The target is the flagellar secretion chaperone FliS from Clostridia.

Target sequence: MEAVNKYLEMAVNTAPPERLLLMLYDGAINFLSRAIGAIEARDFAEANRLIIRVEEIVTELKNSLNHQYEISQHLERVYDFFLSRLFAANVAKDTEVLREVQQHLRELREAWAGIVSQRAGVSFPPSFKGPEV

Starting nanobody sequence: QVQLQESGGGLVQAGGSLRLSCAASGTISRYFAVGWYRQAPGKEREFVATINVFDLTDYADSVKGRFTISRDNAKNTVYLQMNSLKPEDTAVYYCAVFGRRGSGDSYWGQGTQVTVSS

All structures here are predicted, and each binding outcome is computed from them rather than measured.

## Design 1: positions 56, 57 and 101

With the binder mutations L56->Q, T57->Y and R101->G, predicted affinity is about level with the starting nanobody, which remains the reference. In CDR2, L56 lies against target M23, G27 and F31, whereas Q56 hydrogen-bonds to the M23 backbone; residue 57 only grazes M23 in either form. In CDR3, R101 has no lasting contact, while G101 brushes target E60, N63 and S64, and neighbouring G102 gains a main-chain hydrogen bond with N63. The new polar contacts may offset the lost packing.

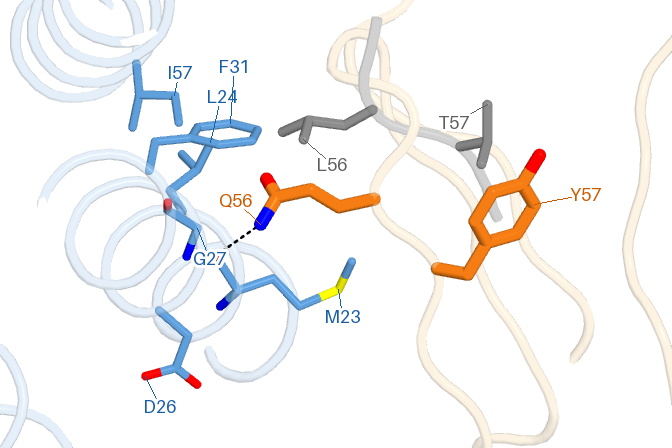
L56->Q and T57->Y near target M23, G27 and F31, with old side chains in gray, new ones in orange and target residues in blue. Dashes in these pictures mark polar contacts in a single prediction; the text counts only contacts that most of the models share.

## Design 2: position 100

R100->Y, in CDR3, comes out far behind in the prediction. The arginine forms a salt bridge with target E60, which neutral tyrosine cannot replace. That loss probably explains why the variant has no reliable placement on FliS.

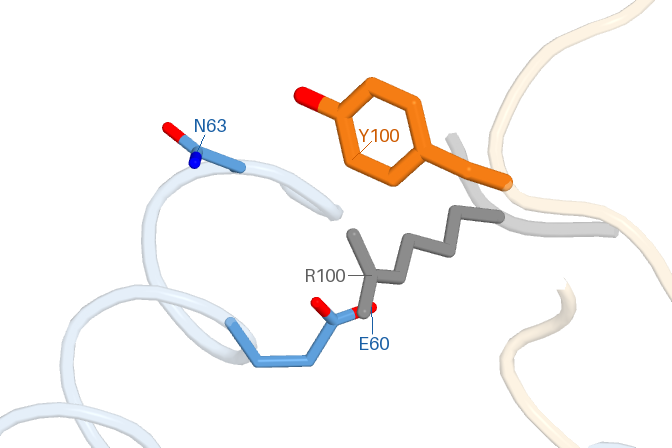
R100->Y laid onto the reference pose, beside target E60 and N63.

## Design 3: position 54

Predicted affinity falls sharply with F54->K in CDR2. The phenylalanine rests on target L24, R53, E56, I57 and E60, a helical patch of hydrophobic and charged residues. Lysine might seem suited to the glutamates, but its pose is uncertain, suggesting that the patch needs the broad face of a ring more than a complementary charge.

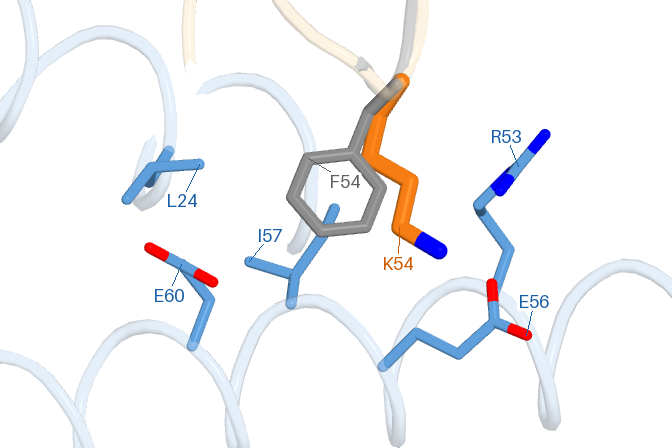
F54->K overlaid on the reference pose, among target L24, R53, E56, I57 and E60.

## Design 4: positions 54, 56 and 102

Combining F54->Y, L56->Q and G102->S leaves the design far behind in the prediction. Binder position 54 keeps its ring and gains a hydroxyl, position 56 loses the leucine that meets target M23, G27 and F31, and serine replaces a glycine with no stable contact. No dependable pose emerges, and the old contacts do not explain so large a loss.

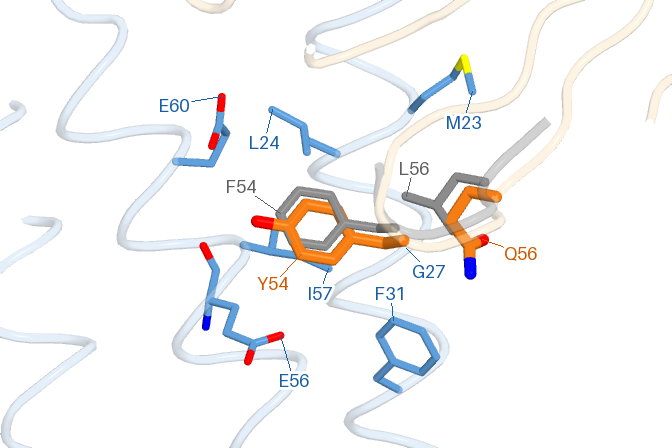
F54->Y and L56->Q with target M23, L24, F31, I57 and E60.

## Design 5: positions 54, 56 and 59

F54->E, L56->G and Y59->R make predicted affinity fall steeply. Two CDR2 packing side chains disappear, and a negative charge is introduced near target E56 and E60. Binder Y59 only skims target R19, so the first two mutations are likelier causes of the ill-defined pose, although neither is isolated.

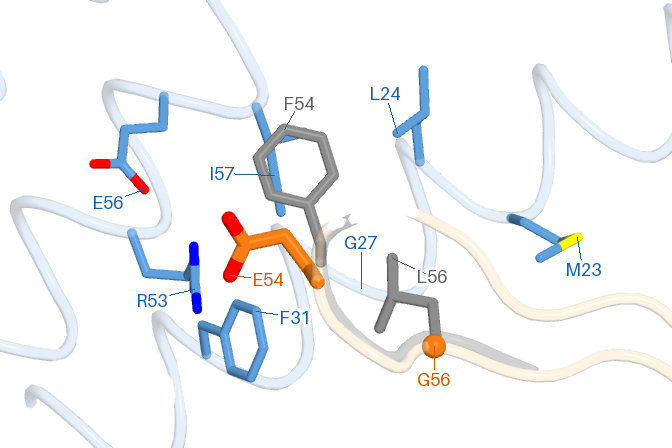
F54->E and L56->G laid onto the reference pose, near target M23, L24, F31 and E56.

## Design 6: positions 32, 57 and 58

The design carrying F32->R, T57->N and D58->N comes out far behind in the prediction. In the reference, F32 of CDR1 covers target L20, L24 and E60, while binder D58 packs against target R19 and M23 and forms a salt bridge with R19. Binder T57 has little contact. Placing a charge against the leucines or removing the salt bridge could each account for the unsettled pose.

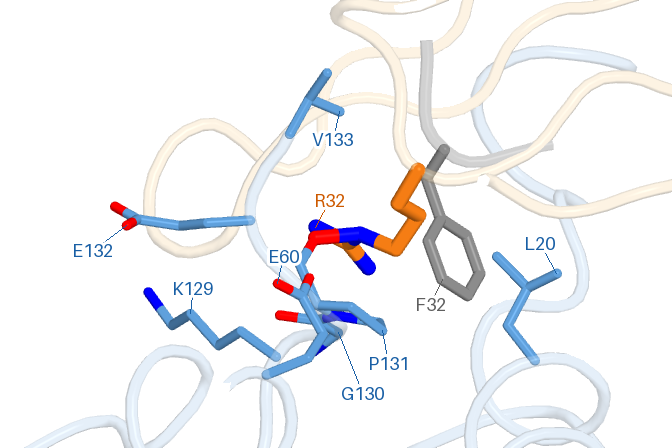
F32->R with target L20, E60 and the segment from K129 to V133.

## Design 7: positions 32, 54 and 101

With F32->L, F54->Y and R101->G, predicted affinity rises, and this design becomes the reference. The pose shifts, but L32 preserves the contacts of F32 with target L20, L24 and E60. Y54 keeps the ring's packing and adds hydrogen bonds to target E60 and the backbone of target E56. The G101 backbone also hydrogen-bonds to E60, where R101 had no regular partner.

These bonds plausibly contribute, but no single mutation can be credited. F54->Y also occurs in design 4 and R101->G in design 1, neither of which improves, so the combination appears to matter.

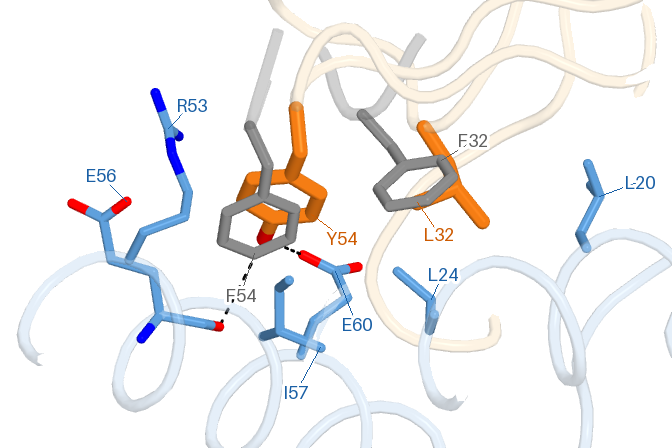
F54->Y and F32->L with target L20, L24, E56, I57 and E60.

## Design 8: positions 54, 58 and 98

Y54->F, D58->L and F98->I put the binder far behind the new reference in the prediction. They remove, respectively, the hydrogen-bonding hydroxyl, the salt bridge to target R19 and a CDR3 ring resting on target L20, and no clear pose remains. Since the starting nanobody docks with F54, the reversion alone seems an insufficient explanation.

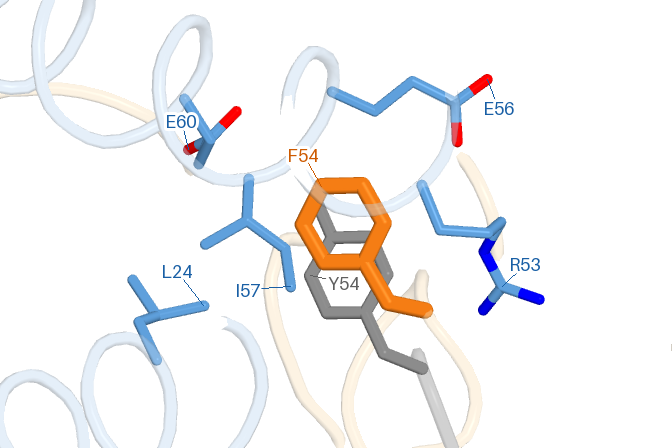
Y54->F with target L24, R53, E56, I57 and E60.

## Design 9: positions 54, 101 and 102

A large fall in predicted affinity follows Y54->M, G101->E and G102->K. Methionine lacks both the ring and the hydroxyl of Y54. Glutamate at binder position 101 brings a like charge to where the backbone bonds with target E60, and replacing both glycines may restrict the shape of CDR3. The pose is too uncertain to separate these effects.

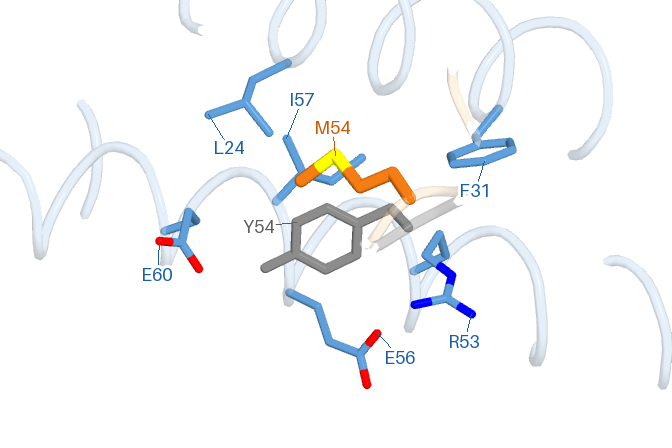
Y54->M overlaid on the reference pose, near target L24, F31, I57 and E60.

## Design 10: position 100

R100->K comes out far behind in the prediction. Lysine retains the positive charge that pairs with target E60, yet the binder no longer docks convincingly. Together with design 2, this suggests that the salt bridge depends on arginine's longer reach or its flat guanidinium group, which can engage both carboxylate oxygens.

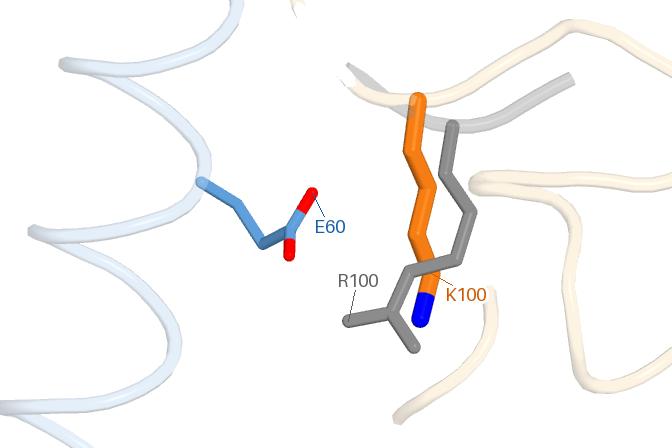
R100->K with target E60.

## Design 11: positions 98, 100 and 101

When CDR3 receives F98->Q, R100->F and G101->S, predicted affinity falls heavily. The original residues supply packing on target L20, the salt bridge to target E60 and a backbone hydrogen bond to the same glutamate. The variant has no trustworthy pose, and the single mutations at position 100 suggest that losing arginine could suffice.

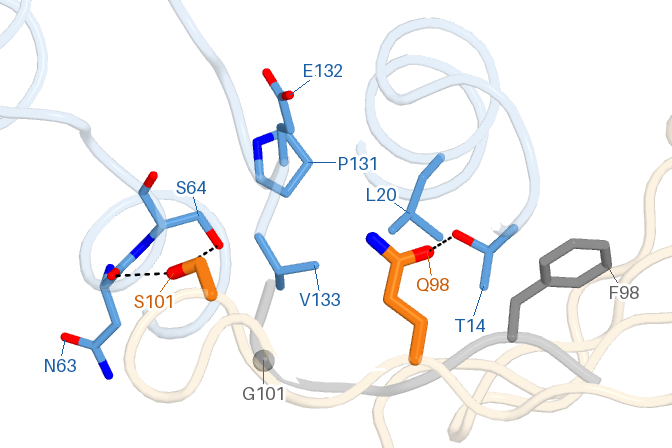
F98->Q and G101->S with target T14, L20, N63 and S64.

## Design 12: position 54

Y54->R leaves the design far behind in the prediction. Arginine can donate hydrogen bonds, but probably covers target L24 and I57 less well than tyrosine, and it would bring a like charge near target R53. As with lysine at this position, the binding mode becomes doubtful.

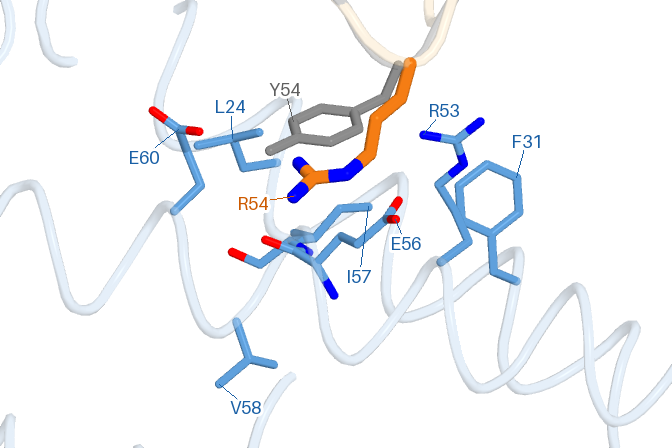
Y54->R laid onto the reference pose, among target L24, R53, E56, I57 and E60.

## Design 13: position 56

On its own, L56->Q comes out ahead in the prediction and is carried into the reference. Leucine contacts target G27 and F31, whereas glutamine packs only against G27, so the contacts do not explain the gain. One possibility is that a partly exposed site suits a neutral polar group. The same mutation is present in designs 1 and 4, where the accompanying mutations or the earlier background may obscure any benefit.

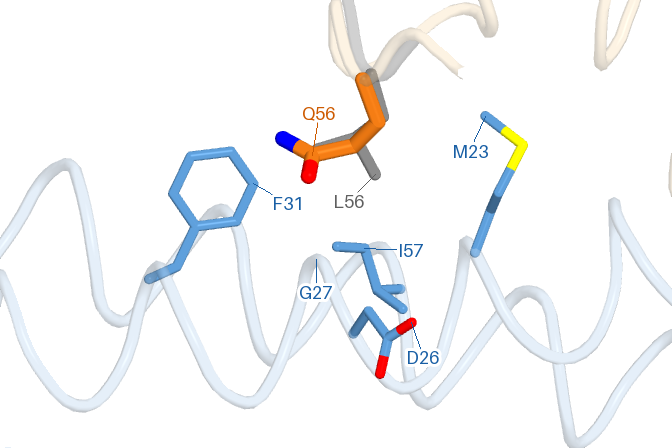
L56->Q near target M23, D26, G27 and F31.

## Design 14: positions 54, 101 and 102

Y54->E, G101->Y and G102->A cause predicted affinity to fall sharply. Glutamate replaces a ring that covers target L24 and I57 and hydrogen-bonds to E60, probably introducing repulsion. The two binder glycines only brush the region around target N63 and S64, but larger residues may crowd it. The resulting pose is unreliable.

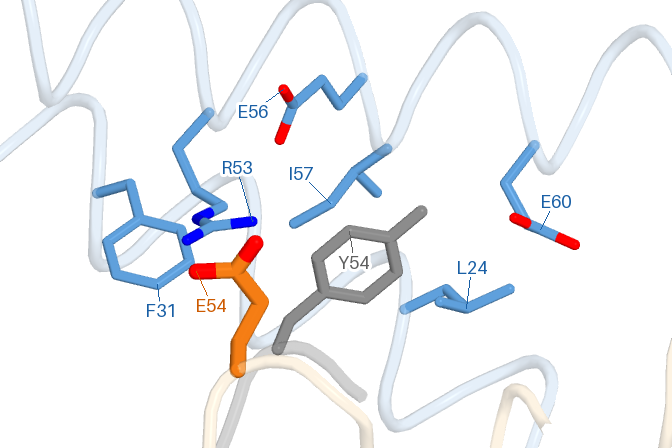
Y54->E overlaid on the reference pose, near target L24, E56, I57 and E60.

## Design 15: positions 57, 99 and 102

With T57->Y, G99->S and G102->S, predicted affinity rises, and all three mutations enter the reference. S102 now sits against target S64, which glycine only grazes. Binder residue 57 still scarcely reaches target M23, and residue 99 still has no persistent contact. The serines may also steady CDR3, but the design does not isolate which mutation helps.

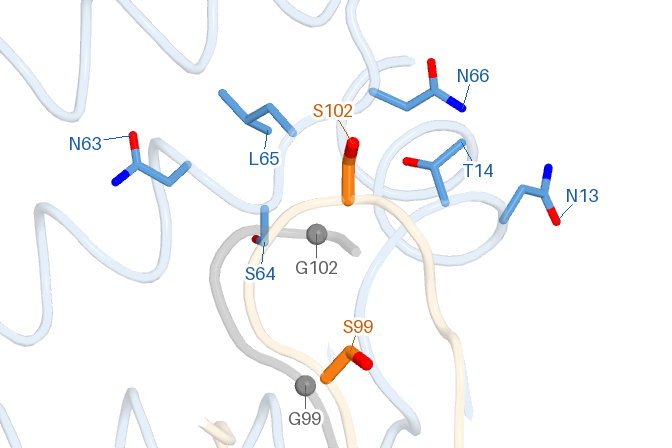
G102->S and G99->S with target N13, T14, N63 and S64.

## Design 16: positions 33, 56 and 58

The combination of A33->Y, Q56->E and D58->Y comes out far behind in the prediction. Binder A33 fits against target L20, where tyrosine may be too bulky. The other mutations put a charge where Q56 now meets target G27 and F31, and remove the salt bridge to target R19. Any of these could underlie the poorly defined pose.

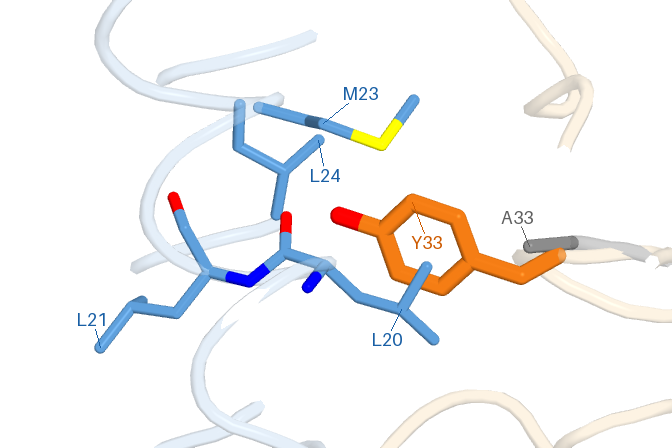
A33->Y laid onto the reference pose, beside target L20, L21, M23 and L24.

## Design 17: positions 54, 57 and 101

After Y54->H, Y57->T and G101->R, predicted affinity falls steeply. Histidine is aromatic but smaller and more polar than tyrosine, and may not reproduce its packing or its hydrogen bonds to target E56 and E60. The other two mutations restore starting residues at sites of light contact. Without a secure pose, their share remains unknown.

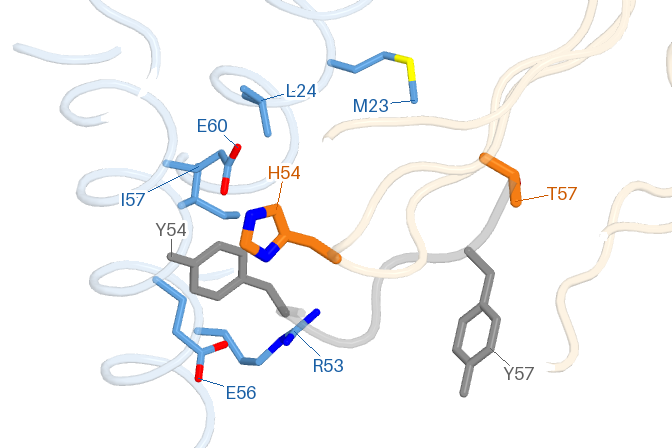
Y54->H and Y57->T with target M23, L24, E56, I57 and E60.

## Design 18: positions 32, 98 and 102

L32->S, F98->V and S102->Y place the design far behind in the prediction. Binder L32 contacts target P16, L20, L24 and E60, and binder F98 covers target P17 and L20. Shrinking both probably uncovers this largely hydrophobic surface, while tyrosine may crowd target S64. No convincing pose is found.

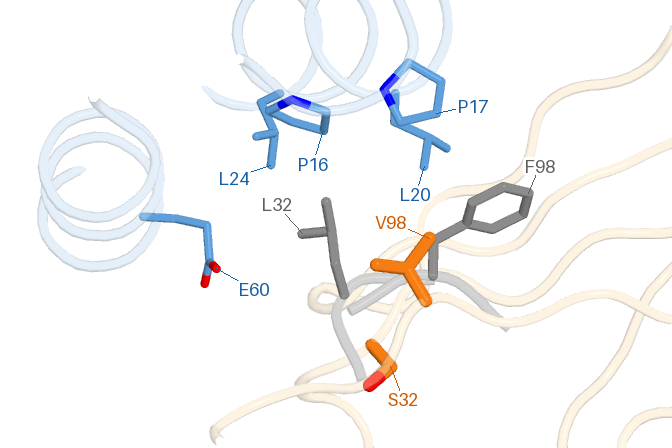
F98->V and L32->S overlaid on the reference pose, near target P16, P17, L20 and L24.

## The final design and what FliS favors

Design 15 is the best overall and comes out far ahead of the starting nanobody in the prediction. It carries F32->L, F54->Y, L56->Q, T57->Y, G99->S, R101->G and G102->S, and its interface is modelled with confidence.

Final sequence: QVQLQESGGGLVQAGGSLRLSCAASGTISRYLAVGWYRQAPGKEREFVATINVYDQYDYADSVKGRFTISRDNAKNTVYLQMNSLKPEDTAVYYCAVFSRGSSGDSYWGQGTQVTVSS

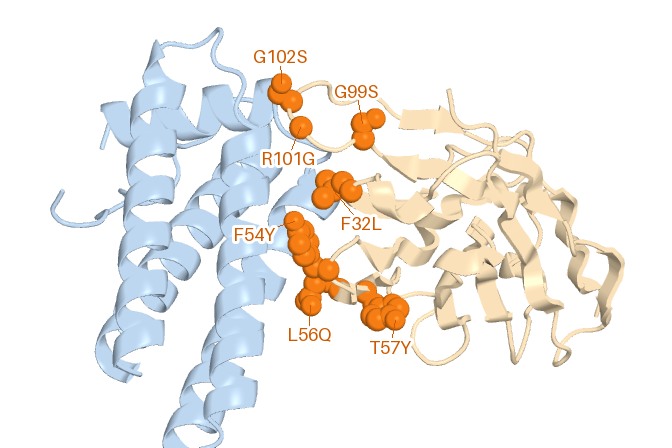
The final complex, with the target in pale blue, the binder in pale orange and side chains that differ from the start as orange spheres.

The predictions favor a binder that covers the hydrophobic surface around target L20, M23 and L24. Binder L32, the small A33 and the aromatic F98 gather on L20, while binder T50, N52 and D58 meet M23. Binder position 54 calls for a large, neutral aromatic ring over target L24 and I57; in the best design this is tyrosine, which also hydrogen-bonds to target E60 and the E56 backbone.

Salt bridges flank this packing. Binder R100 pairs with target E60, and binder D58 with target R19, against which framework F47 also rests. The evidence for arginine is direct, whereas D58 changes only alongside other residues. At the margins, the predictions favor glutamine at binder position 56 and are consistent with small residues at 101 and 102. They argue against charge at 54 and against replacing R100, even with lysine. Less certainly, because the mutations come in groups, they also discourage bulk at 33 or 102, loss of the acid at 58, and polar or undersized side chains at 32 and 98.